The target is a DUF2911 domain-containing protein from Bacteroidota, possibly a single domain of it. Its site is built mainly of loops, where the aromatic W116 and F119 lie among charged residues such as E58, K64, R67 and D114.

Target sequence: MRKILFGLATLLTLTATNIFAQQAAQSPASNATGKIGNANITINYGSPSVKGRVIWGELVPYGKVWRTGANKATTFETDADITVEGQPLKKGKYALFTIPEKNEWTIIFNKTTDQWGAFNYKQDDDVLRVKAKPSASNESVESLKFEVGKNGVTIKWEKIAVSFGVK

The starting design is an 86-residue helical minibinder: MSNREREEELIRAIRKKMKMARDMLAKIIEIMRRIRRARRAGNEEAEEDLLLFLKVMMNEFKELLESIQLDMLALLQVMAEEEDDQ

Predicted structure:
């Protein structure tokens, strides 16, 4: 009996290893953290890869609300009140959506944090919207990356980077 | 976290995601009907916009279904570990 159960546990372990390999091929969960002033910022997101696809205007349509990631909507958490592009944002946890456009992005902080994709996004739940200008980069960033710097947050993917200021 | 707490957390997560999947399916079906109406009306601009939206929604739905499957397999692993602890 114990030897049979030991064999089953080994088989289940091998199966779990295959599942983890499959999940690693799916836009893995990532986070970005940093301190801005007295606020500790934590951003949790799914990190999709380009994989030879056309991103801007196709996979991520212009003018449509985007979860700014993969799987669950990106979350942005601050443990202190901050300002984002000069506008107040109370301490708490928010879903972070964006509306990509060729010349100007909208950065959205939404109070409903537990969302899959942008599927159930409701503008009525937005607590703050700010504008940010995208910039082109020479080198392609294969996997979506958030960075928390001393003065703001930068979103990079493929050949576009977008930053918004935080104080 | 104990296996019992991990099991309960996974069950709650699966149930929540299944509700999301049901809601997403209903919206996807609604968008498909709107595409049909736009096509019948000859409104090519609306049809193309809705098709792009549908493509995004279908990808999000696929990701959710895959996530549910992974949670279910993780639940089986936790349950197998509980049996081995007896």

All structures and binding outcomes here are computational estimates, and none has been measured. Mutations always refer to the binder.

Problem. Binder L52 rests on target P61, and L70 on target I19 and Q23. Binder E60 lies against target G117 and hydrogen-bonds to the backbone at W116, A118 and F119. How does L52N/E60P/L70F fare?

Solution. It is strongly disfavored by the calculation and has no reliable pose. Proline could bend the second helix and cannot supply glutamate's hydrogen bonds, but any of the mutations may contribute.

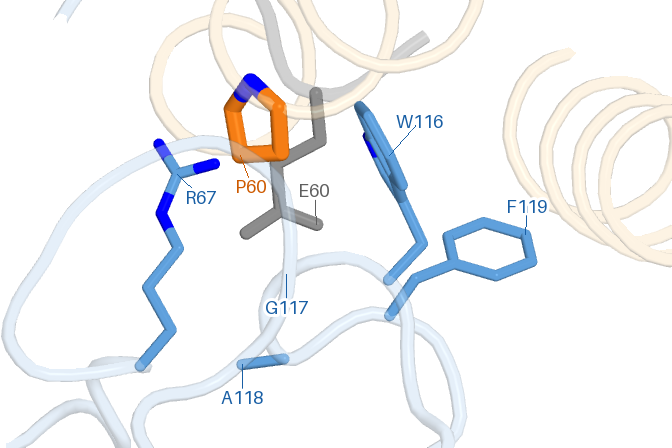
E60P, overlaid on the earlier pose near target R67 and W116 to F119, with the old side chain gray, the new one orange and target residues blue. Dashes in these pictures mark polar contacts in a single prediction; the text follows the consensus of the predictions, so the two can differ.

Problem. What if L70N alone replaces the leucine touching target I19 and Q23?

Solution. The calculation disfavors it, again without a dependable pose. A polar amide probably substitutes poorly for leucine against nonpolar I19.

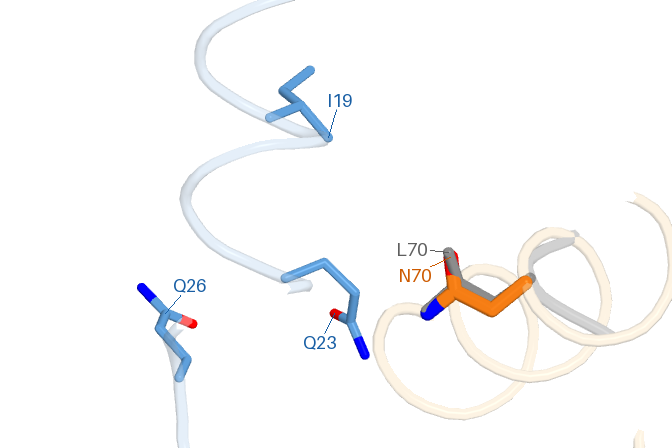
L70N near target I19, Q23 and Q26.

Problem. Binder F53, in the second helix, has no lasting contact with the target. What does F53D do?

Solution. This variant is favored and becomes the working design. The binder repositions and D53 forms a salt bridge with target K64, already the partner of binder D49. Charge pairing likely explains the gain.

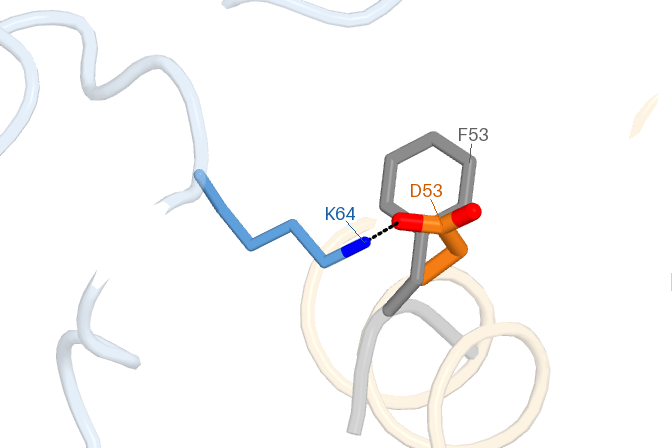
F53D beside target K64.

Problem. In the first helix, binder M24 leans on target F119. What comes of M24Q?

Solution. It is disfavored by the calculation. Glutamine still meets F119, and binder I28 joins it, but binder M20 loses target W116. A polar group may sit poorly on this aromatic patch.

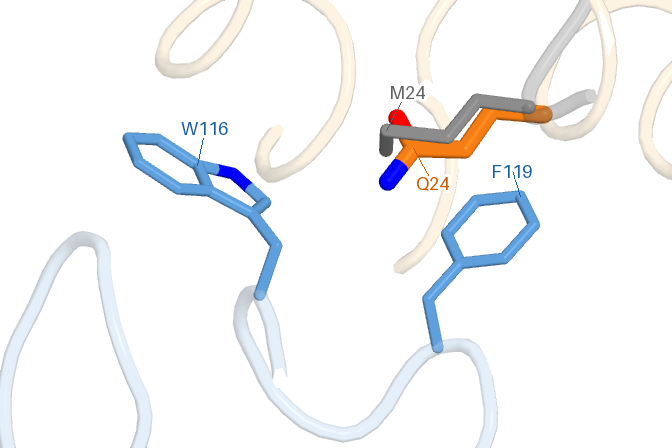
M24Q with target W116 and F119.

Problem. One turn away, binder M20 touches target W116. How does M20W compare?

Solution. The calculation favors it, and it joins F53D in the working design. Tryptophan reaches target K72, D114, Q115, W116 and F119. Its broad ring plausibly covers more of the loop, outweighing a lost hydrogen bond from binder K27 to target N120.

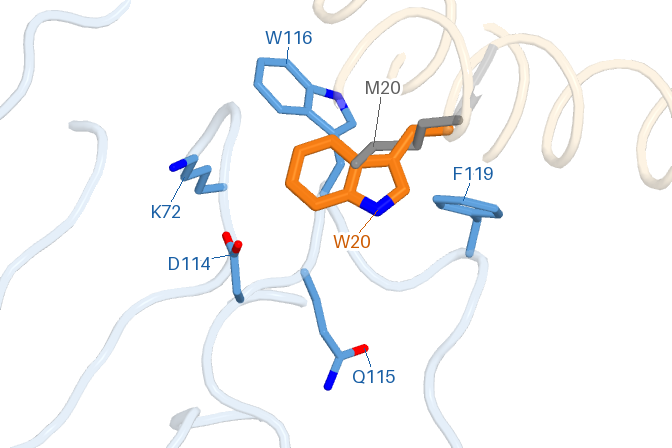
M20W among target K72, D114, Q115, W116 and F119.

Problem. Binder E66 only grazes target Q26. What follows from E66D?

Solution. The prediction hardly moves, so the working design stands. The shorter acid has no steady partner, suggesting a peripheral position. New contacts from binder E60 to target R67 and binder L73 to target F20 bring no net gain.

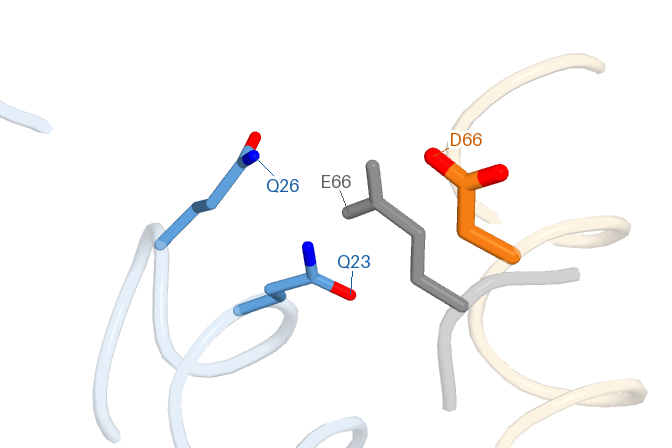
E66D near target Q23 and Q26.

Problem. Binder E60 holds the backbone of the target's W116 loop, while binder A80 and Q86 have no regular partners. Where does E60D/A80Y/Q86G lead?

Solution. The calculation strongly disfavors it. D60 keeps the W116 bond and pairs with target R67, but loses G117, A118 and F119. Y80 meets target A9, G86 stays free, and binder E63 loses its bond to target N71. Aspartate may be too short to span the loop, though its effect is not isolated.

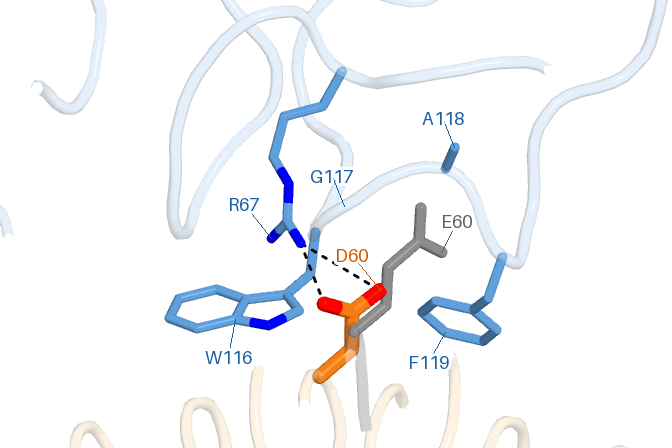
E60D with target R67 and W116 to F119.

Problem. Binder M24 contacts target F119, E60 binds the loop backbone, and L70 now touches target Q23. What about M24W/E60Q/L70Y?

Solution. This variant is heavily disfavored. Q60 keeps its bonds to target W116 and A118 but loses the one to F119. W24 lies on F119, which binder W20 leaves, and Y70 meets target F20 and Q23. Weaker backbone bonding or crowding between the tryptophans could be responsible.

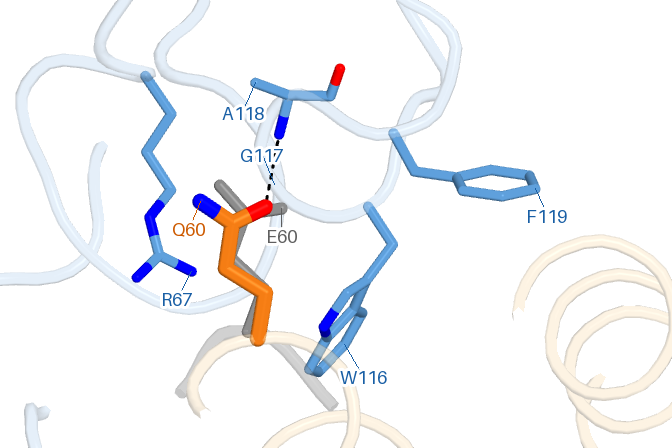
E60Q with target R67 and W116 to F119.

Problem. Binder M24 sits on target F119, D49 pairs with target K64, and L76 brushes target L12. How does M24A/D49S/L76V do?

Solution. The calculation is indifferent, and the mutations are not kept. A24 and V76 retain their partners, S49 hydrogen-bonds to K64, and binder W20 loses F119. Binder D53 may supply enough negative charge to make D49 replaceable.

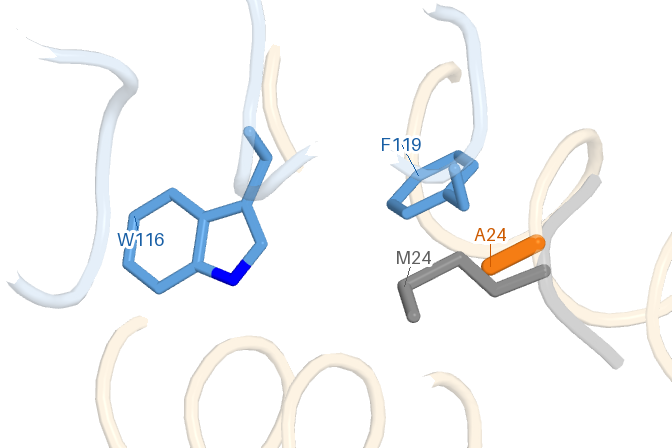
M24A with target W116 and F119.

Problem. Binder L52 now lies against target K64, Q69 skims target I19, and M72 has no stable contact. What is the effect of L52T/Q69S/M72K?

Solution. It is favored by the calculation, and all three mutations enter the working design. The pose moves, placing T52 on target P61, while binder S69 and K72 have no steady partners. Smaller threonine may let the helix settle differently, but the credit cannot be divided.

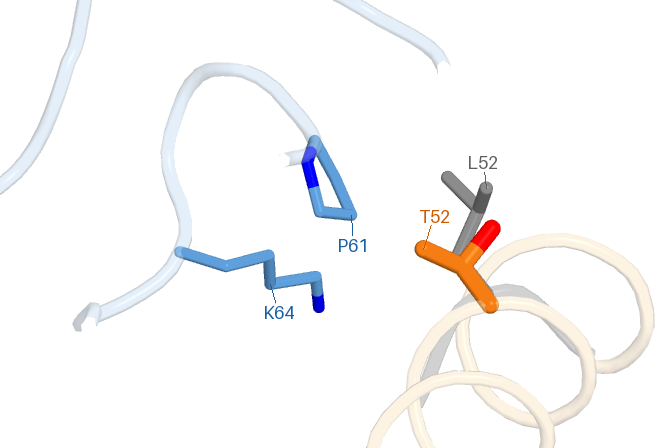
L52T beside target P61 and K64.

Problem. Binder L64 presses against target W116. What happens with L64K?

Solution. The variant is sharply disfavored, and no trustworthy pose emerges. Lysine probably puts a charge where the tryptophan ring needs nonpolar cover, and nearby target K72 may repel it.

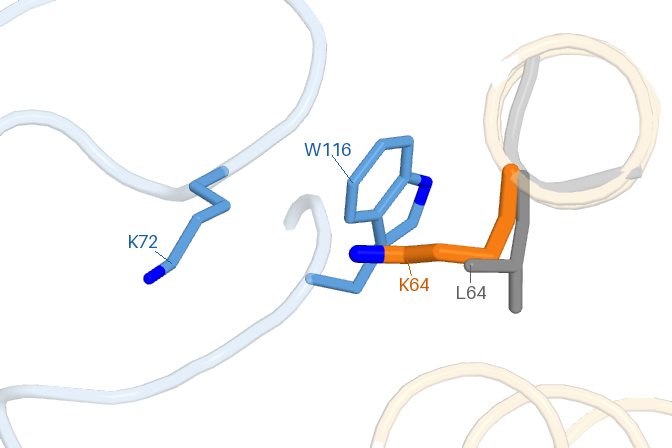
L64K, overlaid on the earlier pose, near target K72 and W116.

Problem. Binder M24 touches target F119, V56 touches target P61, and A80 has no consistent partner. What does M24A/V56I/A80I bring?

Solution. It is neither favored nor disfavored, and is set aside. A24 stays on F119, I56 reaches target K64 as well as P61, and I80 grazes target A9 and T13. Further contacts appear elsewhere, yet the extra packing yields no predicted benefit.

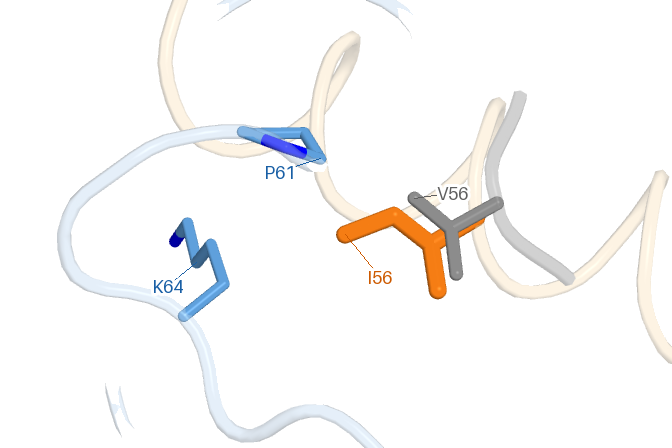
V56I beside target P61 and K64.

Problem. Binder R15, in the first helix, makes no lasting target contact. How does R15P fare?

Solution. The calculation sees little difference, so arginine stays. P15 also lacks a partner. Proline usually destabilizes helices, so this result is no assurance about folding.

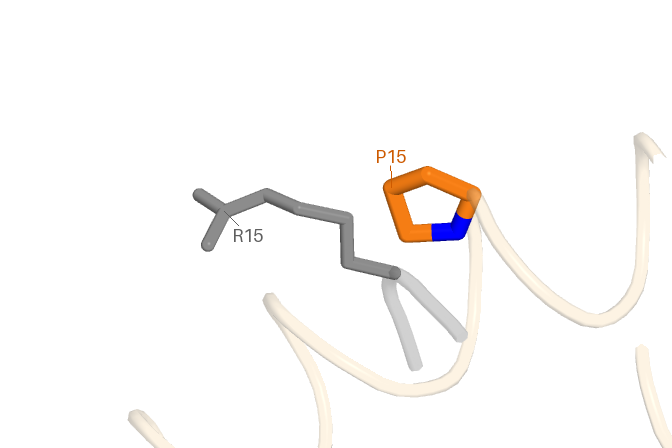
R15P, with no target residue close enough to draw.

Problem. Binder K27 lies on target F119 and hydrogen-bonds to its backbone and to N120. Binder L73 touches target F20, and Q77 brushes target T13. What results from K27L/L73I/Q77H?

Solution. The outcome is about level, leaving the working design unchanged. L27 keeps the F119 packing without the hydrogen bonds, I73 meets target T17 and F20, and H77 meets target T13 and L14. Gains and losses may cancel.

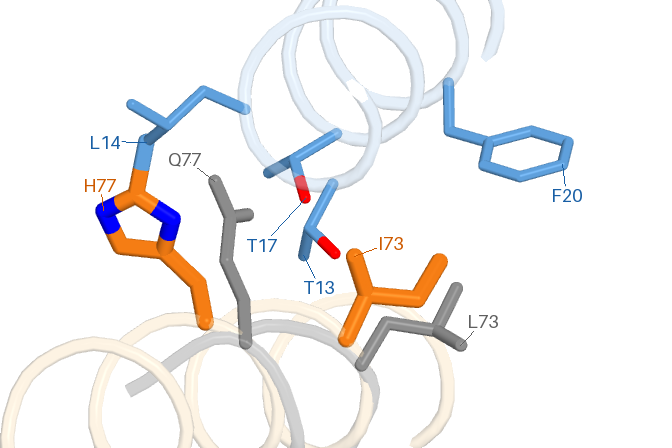
Q77H and L73I near target T13, L14, T17 and F20, with the old binder overlaid on the new pose.

Problem. Binder D23 rests against target F119. What does D23Q do?

Solution. The calculation has no real preference, and aspartate remains. Glutamine makes the same contact, suggesting that charge matters little here.

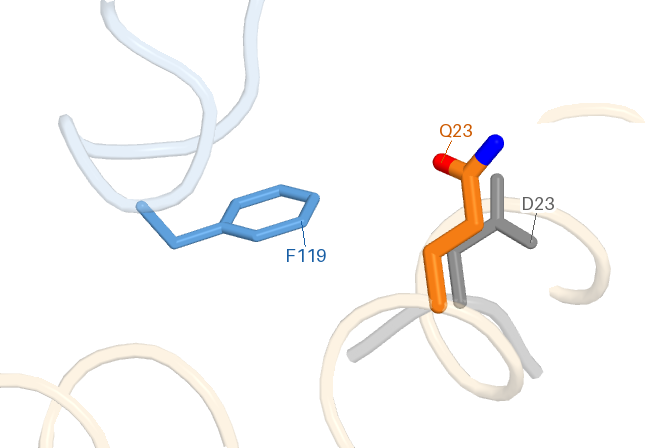
D23Q beside target F119.

Problem. With binder M24 still on target F119, how does M24A fare alone?

Solution. It is essentially neutral and is not adopted. Alanine still touches F119, binder W20 loses that contact, and binder K27 packs against target N120. With W20 present, a small nonpolar residue seems sufficient.

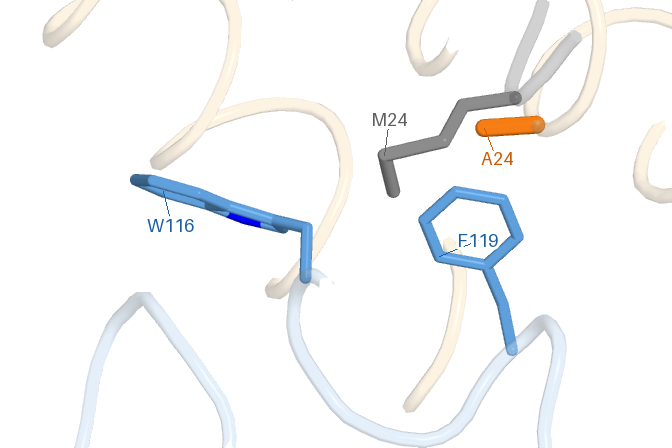
M24A with target W116 and F119.

The best design carries M20W/L52T/F53D/Q69S/M72K. The calculation strongly favors it over the start and models its interface with confidence.

Final sequence: MSNREREEELIRAIRKKMKWARDMLAKIIEIMRRIRRARRAGNEEAEEDLLTDLKVMMNEFKELLESISLDKLALLQVMAEEEDDQ

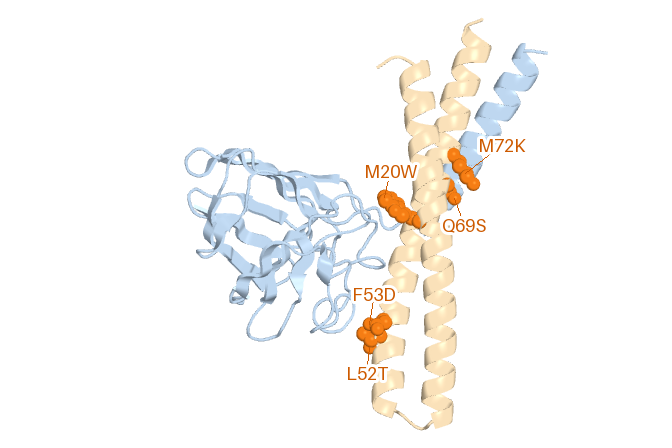
The final complex, with the target pale blue, the binder pale orange and the mutated side chains as orange spheres.

The predictions favor a binder that covers target W116 and F119, with a large aromatic at binder position 20, nonpolar leucine at 64, and methionine or alanine at 24. They favor aspartate at 53 to pair with target K64. Glutamate at 60 appears to suit the loop backbone, although every replacement there came with other mutations.

Around this core, the favored model places binder T52 and V56 on target P61, and pairs binder K16, K55 and E63 with target D114, E58 and R67, respectively. The predictions argue against lysine at binder position 64, glutamine at 24 and asparagine at 70, and show little reward for simply adding contacts at the edges.